The target is a putative villin headpiece domain from Prochlorococcus.

Target sequence: MSFKISKIFAIPLIFSSFLFDANNEFNKVNANIKNSPANKNDLDLYHGMGVSFLCNATRKGFDLDFPKTLNVASATFASVVSQKHGGKIIEKKKEQKVDMKQLQFIASLQLVESALQVCPNNVPEKIEKQFKIETERLKKLQGL

Starting binder: MSAKSNLAVILALNALWMVRALSQGASDEEIEELKEEYIEKLEKIKKKESEENKKIIDEVISAIKKIGD

The predicted pose of the binder on its target:
């Protein structure tokens, strides 16, 4: 994962207008679940589950809509971190709280990045172009 | 498929991995509560769906019921 979550806190979320409108109410749970900060292994697990879901649902022959599936996958990643881990992430012993919009935004970029490696033919050209625009914008804001 | 019916199937498939992700390290009781909650959500969205999509949603419900076994 090339982007640090802490560096996106103040960045405007242009990409969110396409990807943020997932049904957050559907993902809410009332059940008691563990509430400790998410570590790298947790995040890698949820990311991998999201990539598998995204690539399989949008594969040729099944043809679920890629933008909608991406929106649901990124919202679910953010929802798991929010509800299971209190919106807290720990990396190299540094704990950070990240809100749900920021989690969904960065998760969507990471999911598209992985989909381009795992299932490149599933990714619409428009989504790939938007991914490149947003990642270049983030690199400029981070001085990379 | 229409954009609307695709969304219901997408949400159903999402429910399966959502339950699996949330149940990591959870007790049997917590897993059963999660399963019941998501099955209820799926039953609600199923009511408005085509017979084809109902069959897909029912398959997902069956898969959710097996989580934690």

All structures and binding outcomes here come from prediction, and nothing has been measured.

## Mutant 1: E33Q and L34V

In the binder's second helix, Glu33 grazes target Ala31 and Asn32, while Leu34 rests on target Val29, Ala31 and Ile33. Together, the substitutions are expected to enhance affinity, and this mutant becomes the parent. Gln33 settles against Ala31, Val34 makes only light contact, and binder Leu22 reaches target Ile33. Repacking along this target loop may help, but neither substitution can be credited alone.

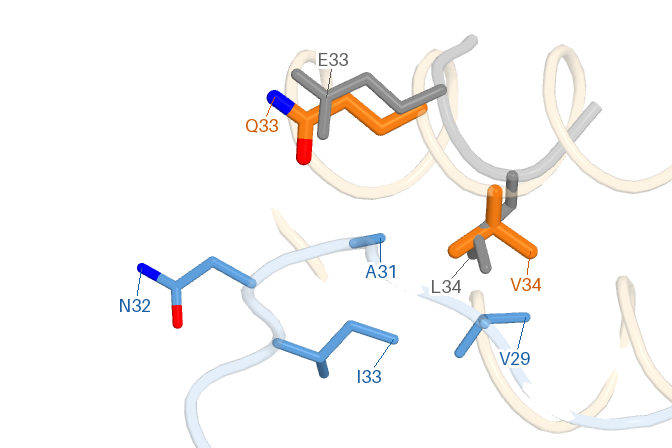
L34V and E33Q beside target Val29, Ala31, Asn32 and Ile33, with old side chains gray, new ones orange and target residues blue. Dashes in these pictures mark polar contacts in a single prediction; some don't hold up in repeat predictions, and the text doesn't count them.

## Mutant 2: N14H and E30M

Asn14, in the binder's first helix, hydrogen-bonds to target Asn27 and Thr76 and touches Phe53 and Val72; second-helix Glu30 bonds to the backbone of target Lys34. The mutant is predicted to bind more weakly. His14 keeps the hydrogen bonds but trades target Phe53 for Phe26, while Met30 replaces its backbone bond with loop packing. Either change could be responsible.

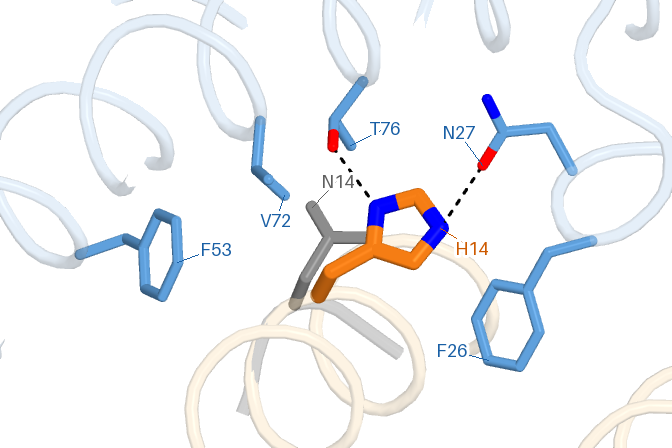
N14H among target Phe26, Asn27, Phe53, Val72 and Thr76.

## Mutant 3: A15S

Ala15, in the first helix, lies against target Phe26. Serine is expected to enhance affinity and is carried forward. It only brushes the ring, while binder Trp17 gains contact with target Phe77. The helix may settle differently, though the contacts offer no clear explanation.

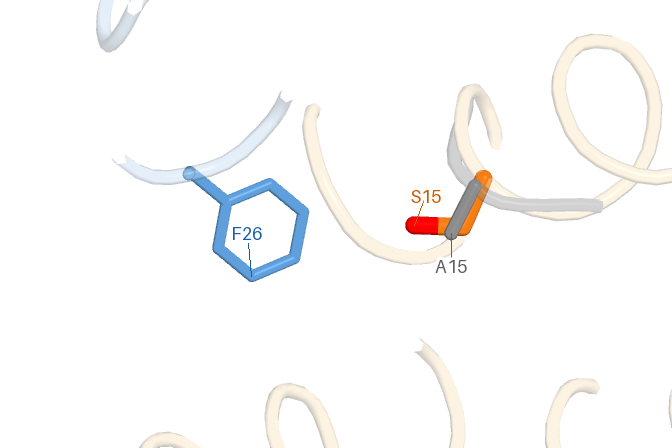
A15S beside target Phe26.

## Mutant 4: S15M and A21L

Binder Ser15 skims target Phe26, and Ala21, farther along the helix, sits against target Tyr46 and Val80. Predicted affinity falls sharply. The mutant cannot be placed reliably on the target, perhaps because one or both sites lack room for a larger side chain.

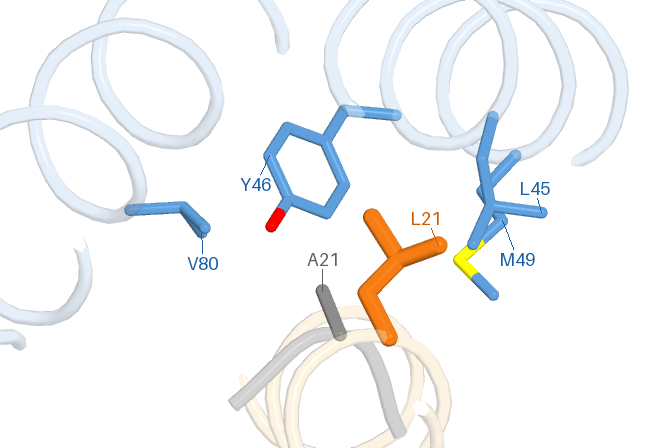
A21L overlaid on the parent's pose, near target Leu45, Tyr46, Met49 and Val80.

## Mutant 5: Q33K and K41L

Binder Gln33 touches target Ala31; Lys41, also in the second helix, lies along target Phe26 and hydrogen-bonds to the backbones of Phe26 and Lys28. This pair is expected to reduce affinity greatly. No dependable complex emerges. Leucine cannot make lysine's hydrogen bonds, a plausible cause, although Q33K may contribute.

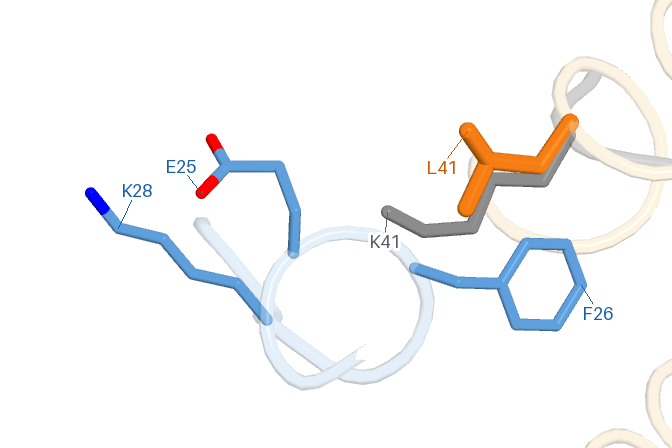
K41L overlaid on the parent's pose, near target Glu25, Phe26 and Lys28.

## Mutant 6: W17F and Y38E

First-helix Trp17 fills a pocket lined by target Tyr46, Met49, Gly50, Phe53, Ala73, Thr76 and Phe77. Second-helix Tyr38 touches target Phe26 and Val29 and hydrogen-bonds to the Asn27 backbone. Much weaker binding is predicted. Phe17 retains the pocket contacts except Tyr46 and Phe77, whereas Glu38 makes no lasting contact, so it seems the likelier cause.

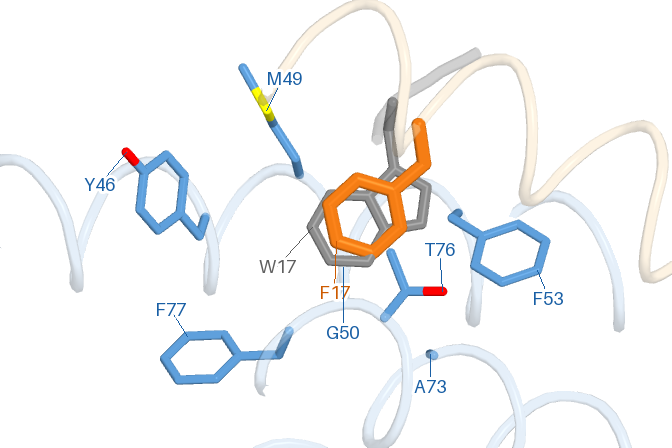
W17F among target residues including Tyr46, Met49, Phe53 and Phe77.

## Mutant 7: R20A and E30P

First-helix Arg20 just reaches target Met49, and binder Glu30 grazes target Asn32, Ile33 and Lys34. The mutant is predicted to bind far more weakly. Its placement is uncertain, and such light contacts explain little. Proline may distort the second helix, or Arg20 may matter more than it appears to.

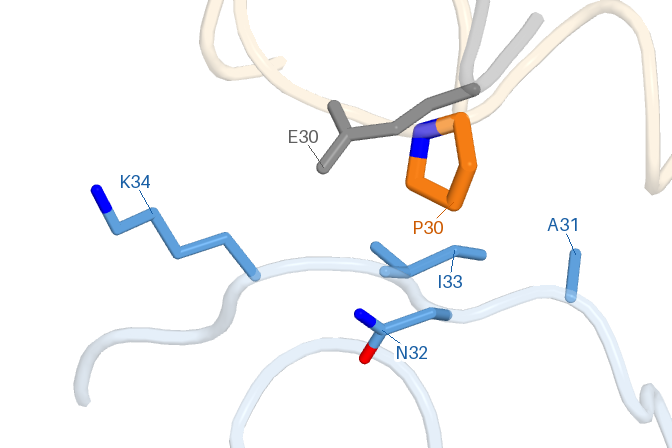
E30P overlaid on the parent's pose, beside target Ala31 through Lys34.

## Mutant 8: E37V and Y38I

Binder Glu37 lies along target Val29 through Ala31, hydrogen-bonding to the Asn30 and Ala31 backbones; neighboring Tyr38 holds target Phe26, Asn27 and Val29. A large reduction in affinity is expected. Neither replacement keeps a stable contact, and binder Lys41 loses its bond to Phe26. These nonpolar side chains probably leave the loop's backbone without partners.

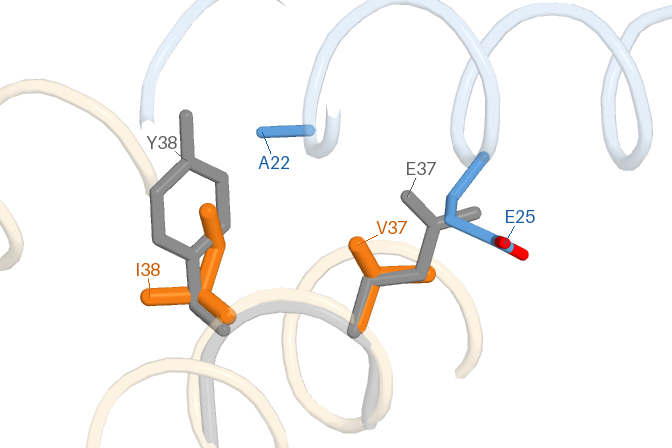
E37V and Y38I near target Ala22 and Glu25, with the parent overlaid on the mutant's pose.

## Mutant 9: Y38E

Only binder Tyr38, the partner of target Phe26, Asn27 and Val29, changes here. The mutant is predicted to bind much more weakly. Glu38 fails to engage the target, presumably because a short, charged side chain cannot replace a ring against nonpolar neighbors. This could account for mutant 6, leaving the effect of W17F unresolved.

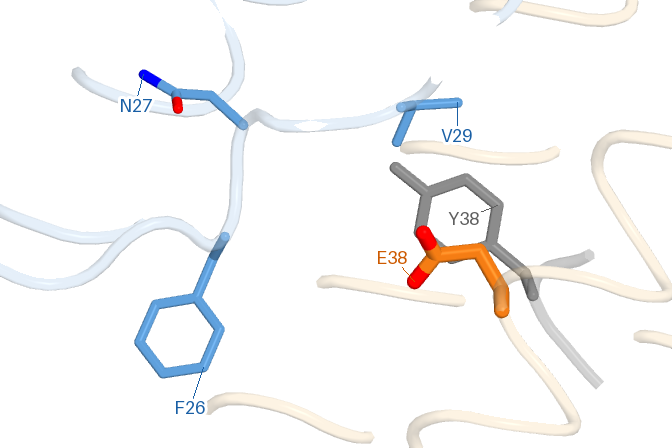
Y38E beside target Phe26, Asn27 and Val29.

## Mutant 10: K41N

Binder Lys41 leans on target Phe26 and bonds to the backbone there and at Lys28. Asparagine is expected to reduce affinity severely. No reliable binding mode is found. Since asparagine can also donate hydrogen bonds, lysine's reach or charge probably matters, consistent with mutant 5.

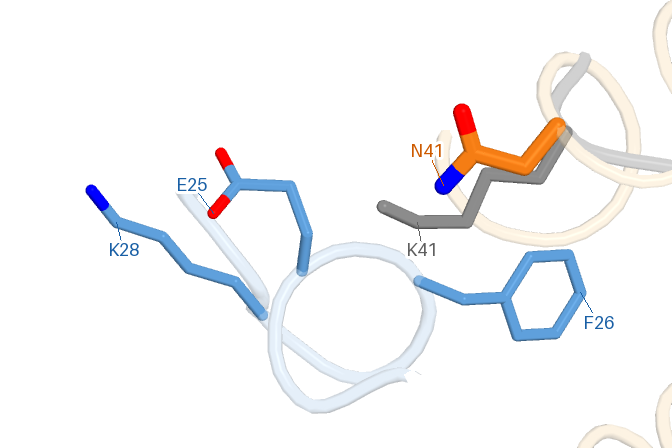
K41N overlaid on the parent's pose, near target Glu25, Phe26 and Lys28.

## Mutant 11: W17Y

Binder Trp17 occupies the target's helical pocket around Met49, Phe53 and Thr76. With tyrosine, the design is predicted to bind more tightly and becomes the parent. Tyr17 keeps the same packing partners as Phe17 did, but adds a hydrogen bond to the backbone of target Tyr46. Its hydroxyl likely anchors the ring in this largely nonpolar pocket.

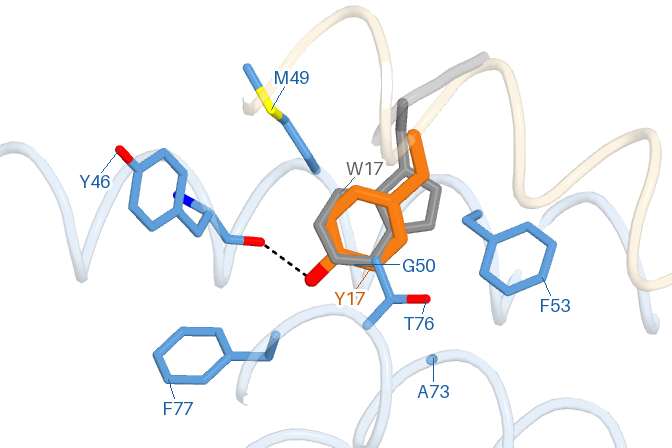
W17Y among target residues including Tyr46, Met49, Phe53 and Thr76.

## Mutant 12: V34L

Binder Val34 now touches target Ile33. Restoring leucine leaves predicted affinity essentially unchanged, so the parent keeps valine. Leu34 meets target Val29 and Ala31 instead, apparently an even exchange of nonpolar contacts.

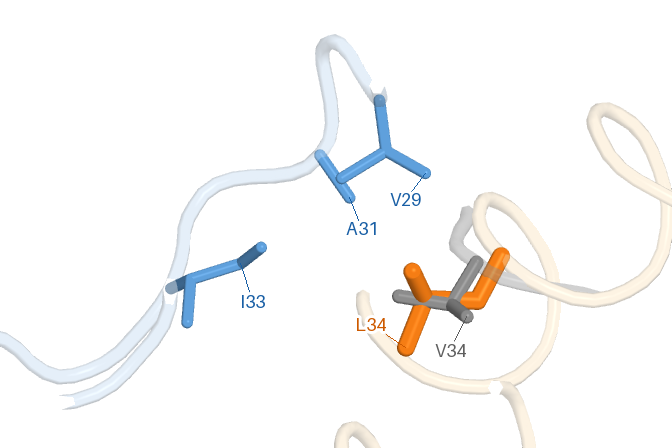
V34L beside target Val29, Ala31 and Ile33.

## Mutant 13: E30M and Q33E

Binder Glu30 and Gln33 skim the target loop from Ala31 to Lys34. These substitutions are expected to reduce affinity greatly. There is no trustworthy complex to explain why. Every mutant replacing Glu30 has fared worse, but each also carries another substitution.

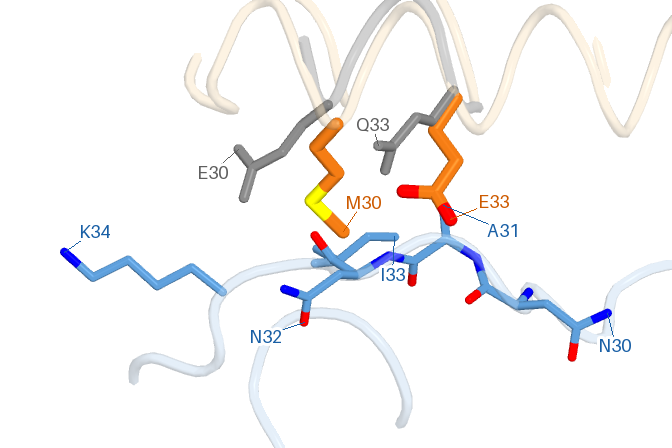
E30M and Q33E overlaid on the parent's pose, beside target Asn30 through Lys34.

## Mutant 14: L13I and R20Q

In the first helix, Leu13 rests against target Phe53 and Phe62, and Arg20 against target Met49. Binding is predicted to be far weaker. Both replacements keep those partners, so the contacts do not explain the loss. Isoleucine's branching near the backbone or the removal of arginine's charge might be responsible.

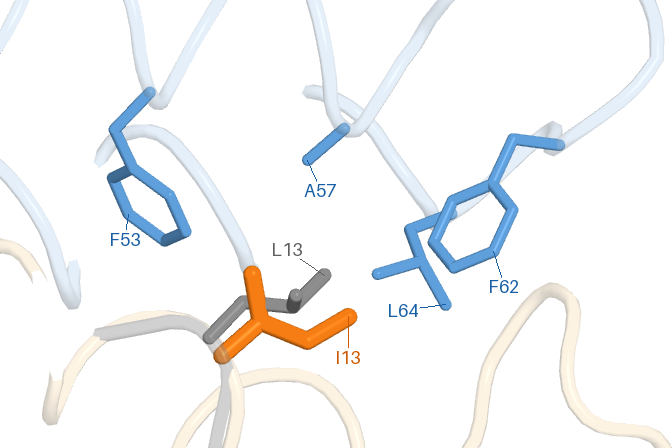
L13I among target Phe53, Ala57, Phe62 and Leu64.

## Mutant 15: Y38L

Binder Tyr38 spans target Phe26 and Val29 while bonding to the Asn27 backbone. Leucine is expected to reduce affinity steeply. The binder no longer adopts a convincing position, suggesting that hydrophobicity alone cannot replace tyrosine's ring and hydroxyl.

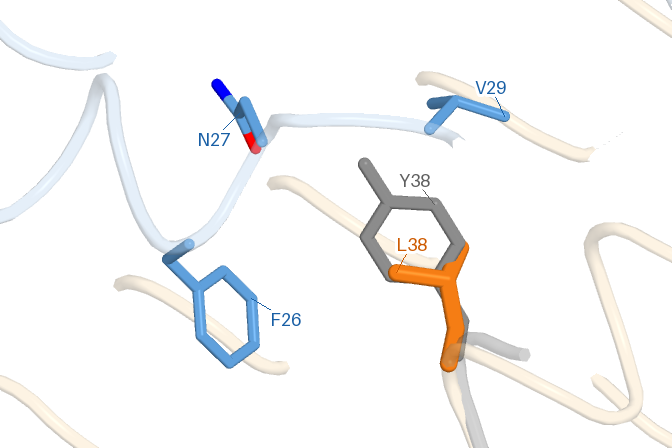
Y38L overlaid on the parent's pose, near target Phe26, Asn27 and Val29.

## Mutant 16: I10M

Ile10, early in the first helix, contacts target Leu64, Lys68 and Val72. The mutant is predicted to bind about as tightly as the parent and is not kept. Met10 adds target Thr69 while binder Val9 loses target Leu64, changes that may cancel.

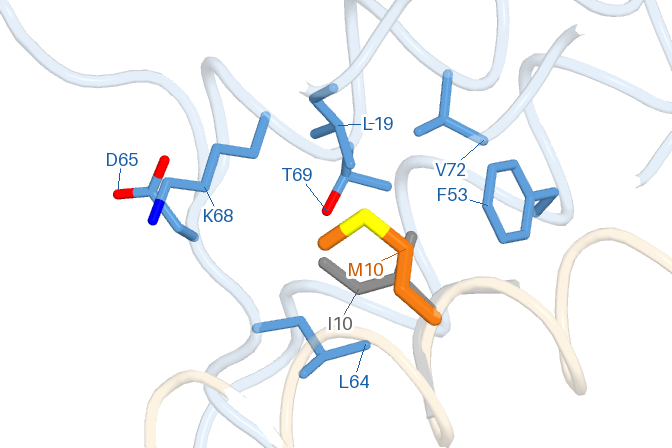
I10M among target residues including Leu64, Lys68, Thr69 and Val72.

## Mutant 17: L22M and V34L

First-helix Leu22 touches target Val29, Ile33 and Lys84, with a backbone hydrogen bond to Lys84; binder Val34 also touches Ile33. The pair is expected to enhance affinity, and both substitutions are kept. Met22 preserves the bond and lies against target Val80 and Lys84, while Leu34 covers Val29 and Ile33. Because V34L alone is neutral, the gain probably comes from Met22 or from the two dividing this surface between them.

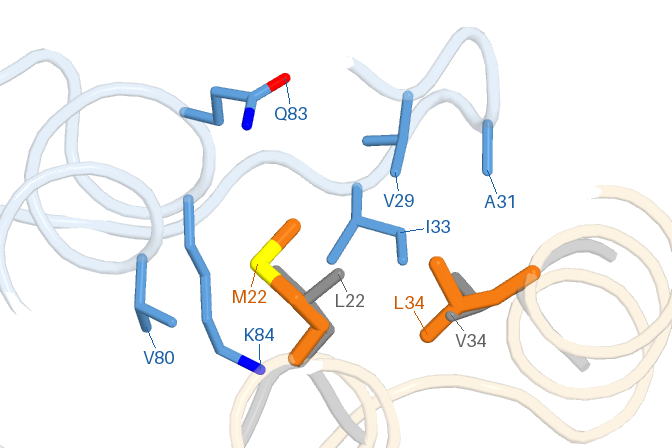
L22M and V34L near target Val29, Ile33, Val80 and Lys84.

## What this target wants

Mutant 17 is the best design overall, predicted to bind far more tightly than the starting binder. It carries A15S, W17Y, L22M and E33Q, with leucine restored at position 34.

Final binder: MSAKSNLAVILALNSLYMVRAMSQGASDEEIEQLKEEYIEKLEKIKKKESEENKKIIDEVISAIKKIGD

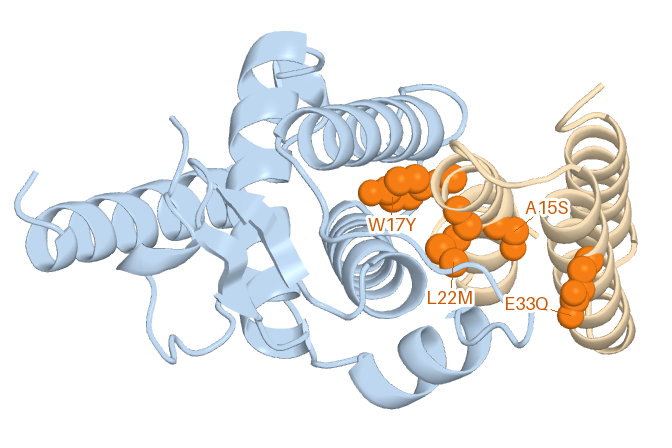
The final complex, with the target pale blue, the binder pale orange and side chains differing from the start as orange spheres.

On the binder's first helix, the predictions favor tyrosine at 17, filling the pocket by target Phe53 while bonding to the Tyr46 backbone. Around it, the best design keeps nonpolar Ile10 and Leu13, hydrogen-bonding Asn14, small Ser15 and Ala21, and flexible Met22. Methionine is also tolerated at 10.

On the second helix, the predictions favor side chains that both pack against the target's Phe26–Ala31 stretch and hydrogen-bond to its backbone. The evidence is strongest for binder Tyr38 and Lys41, and less direct for Glu37. Position 34 accepts valine or leucine.

The predictions argue most clearly against shortening Tyr38 or Lys41 or removing their polar tips. They also caution against added bulk at binder positions 14, 15 and 21, isoleucine at 13, and replacing Arg20 or Glu30, although those warnings rest only on paired substitutions.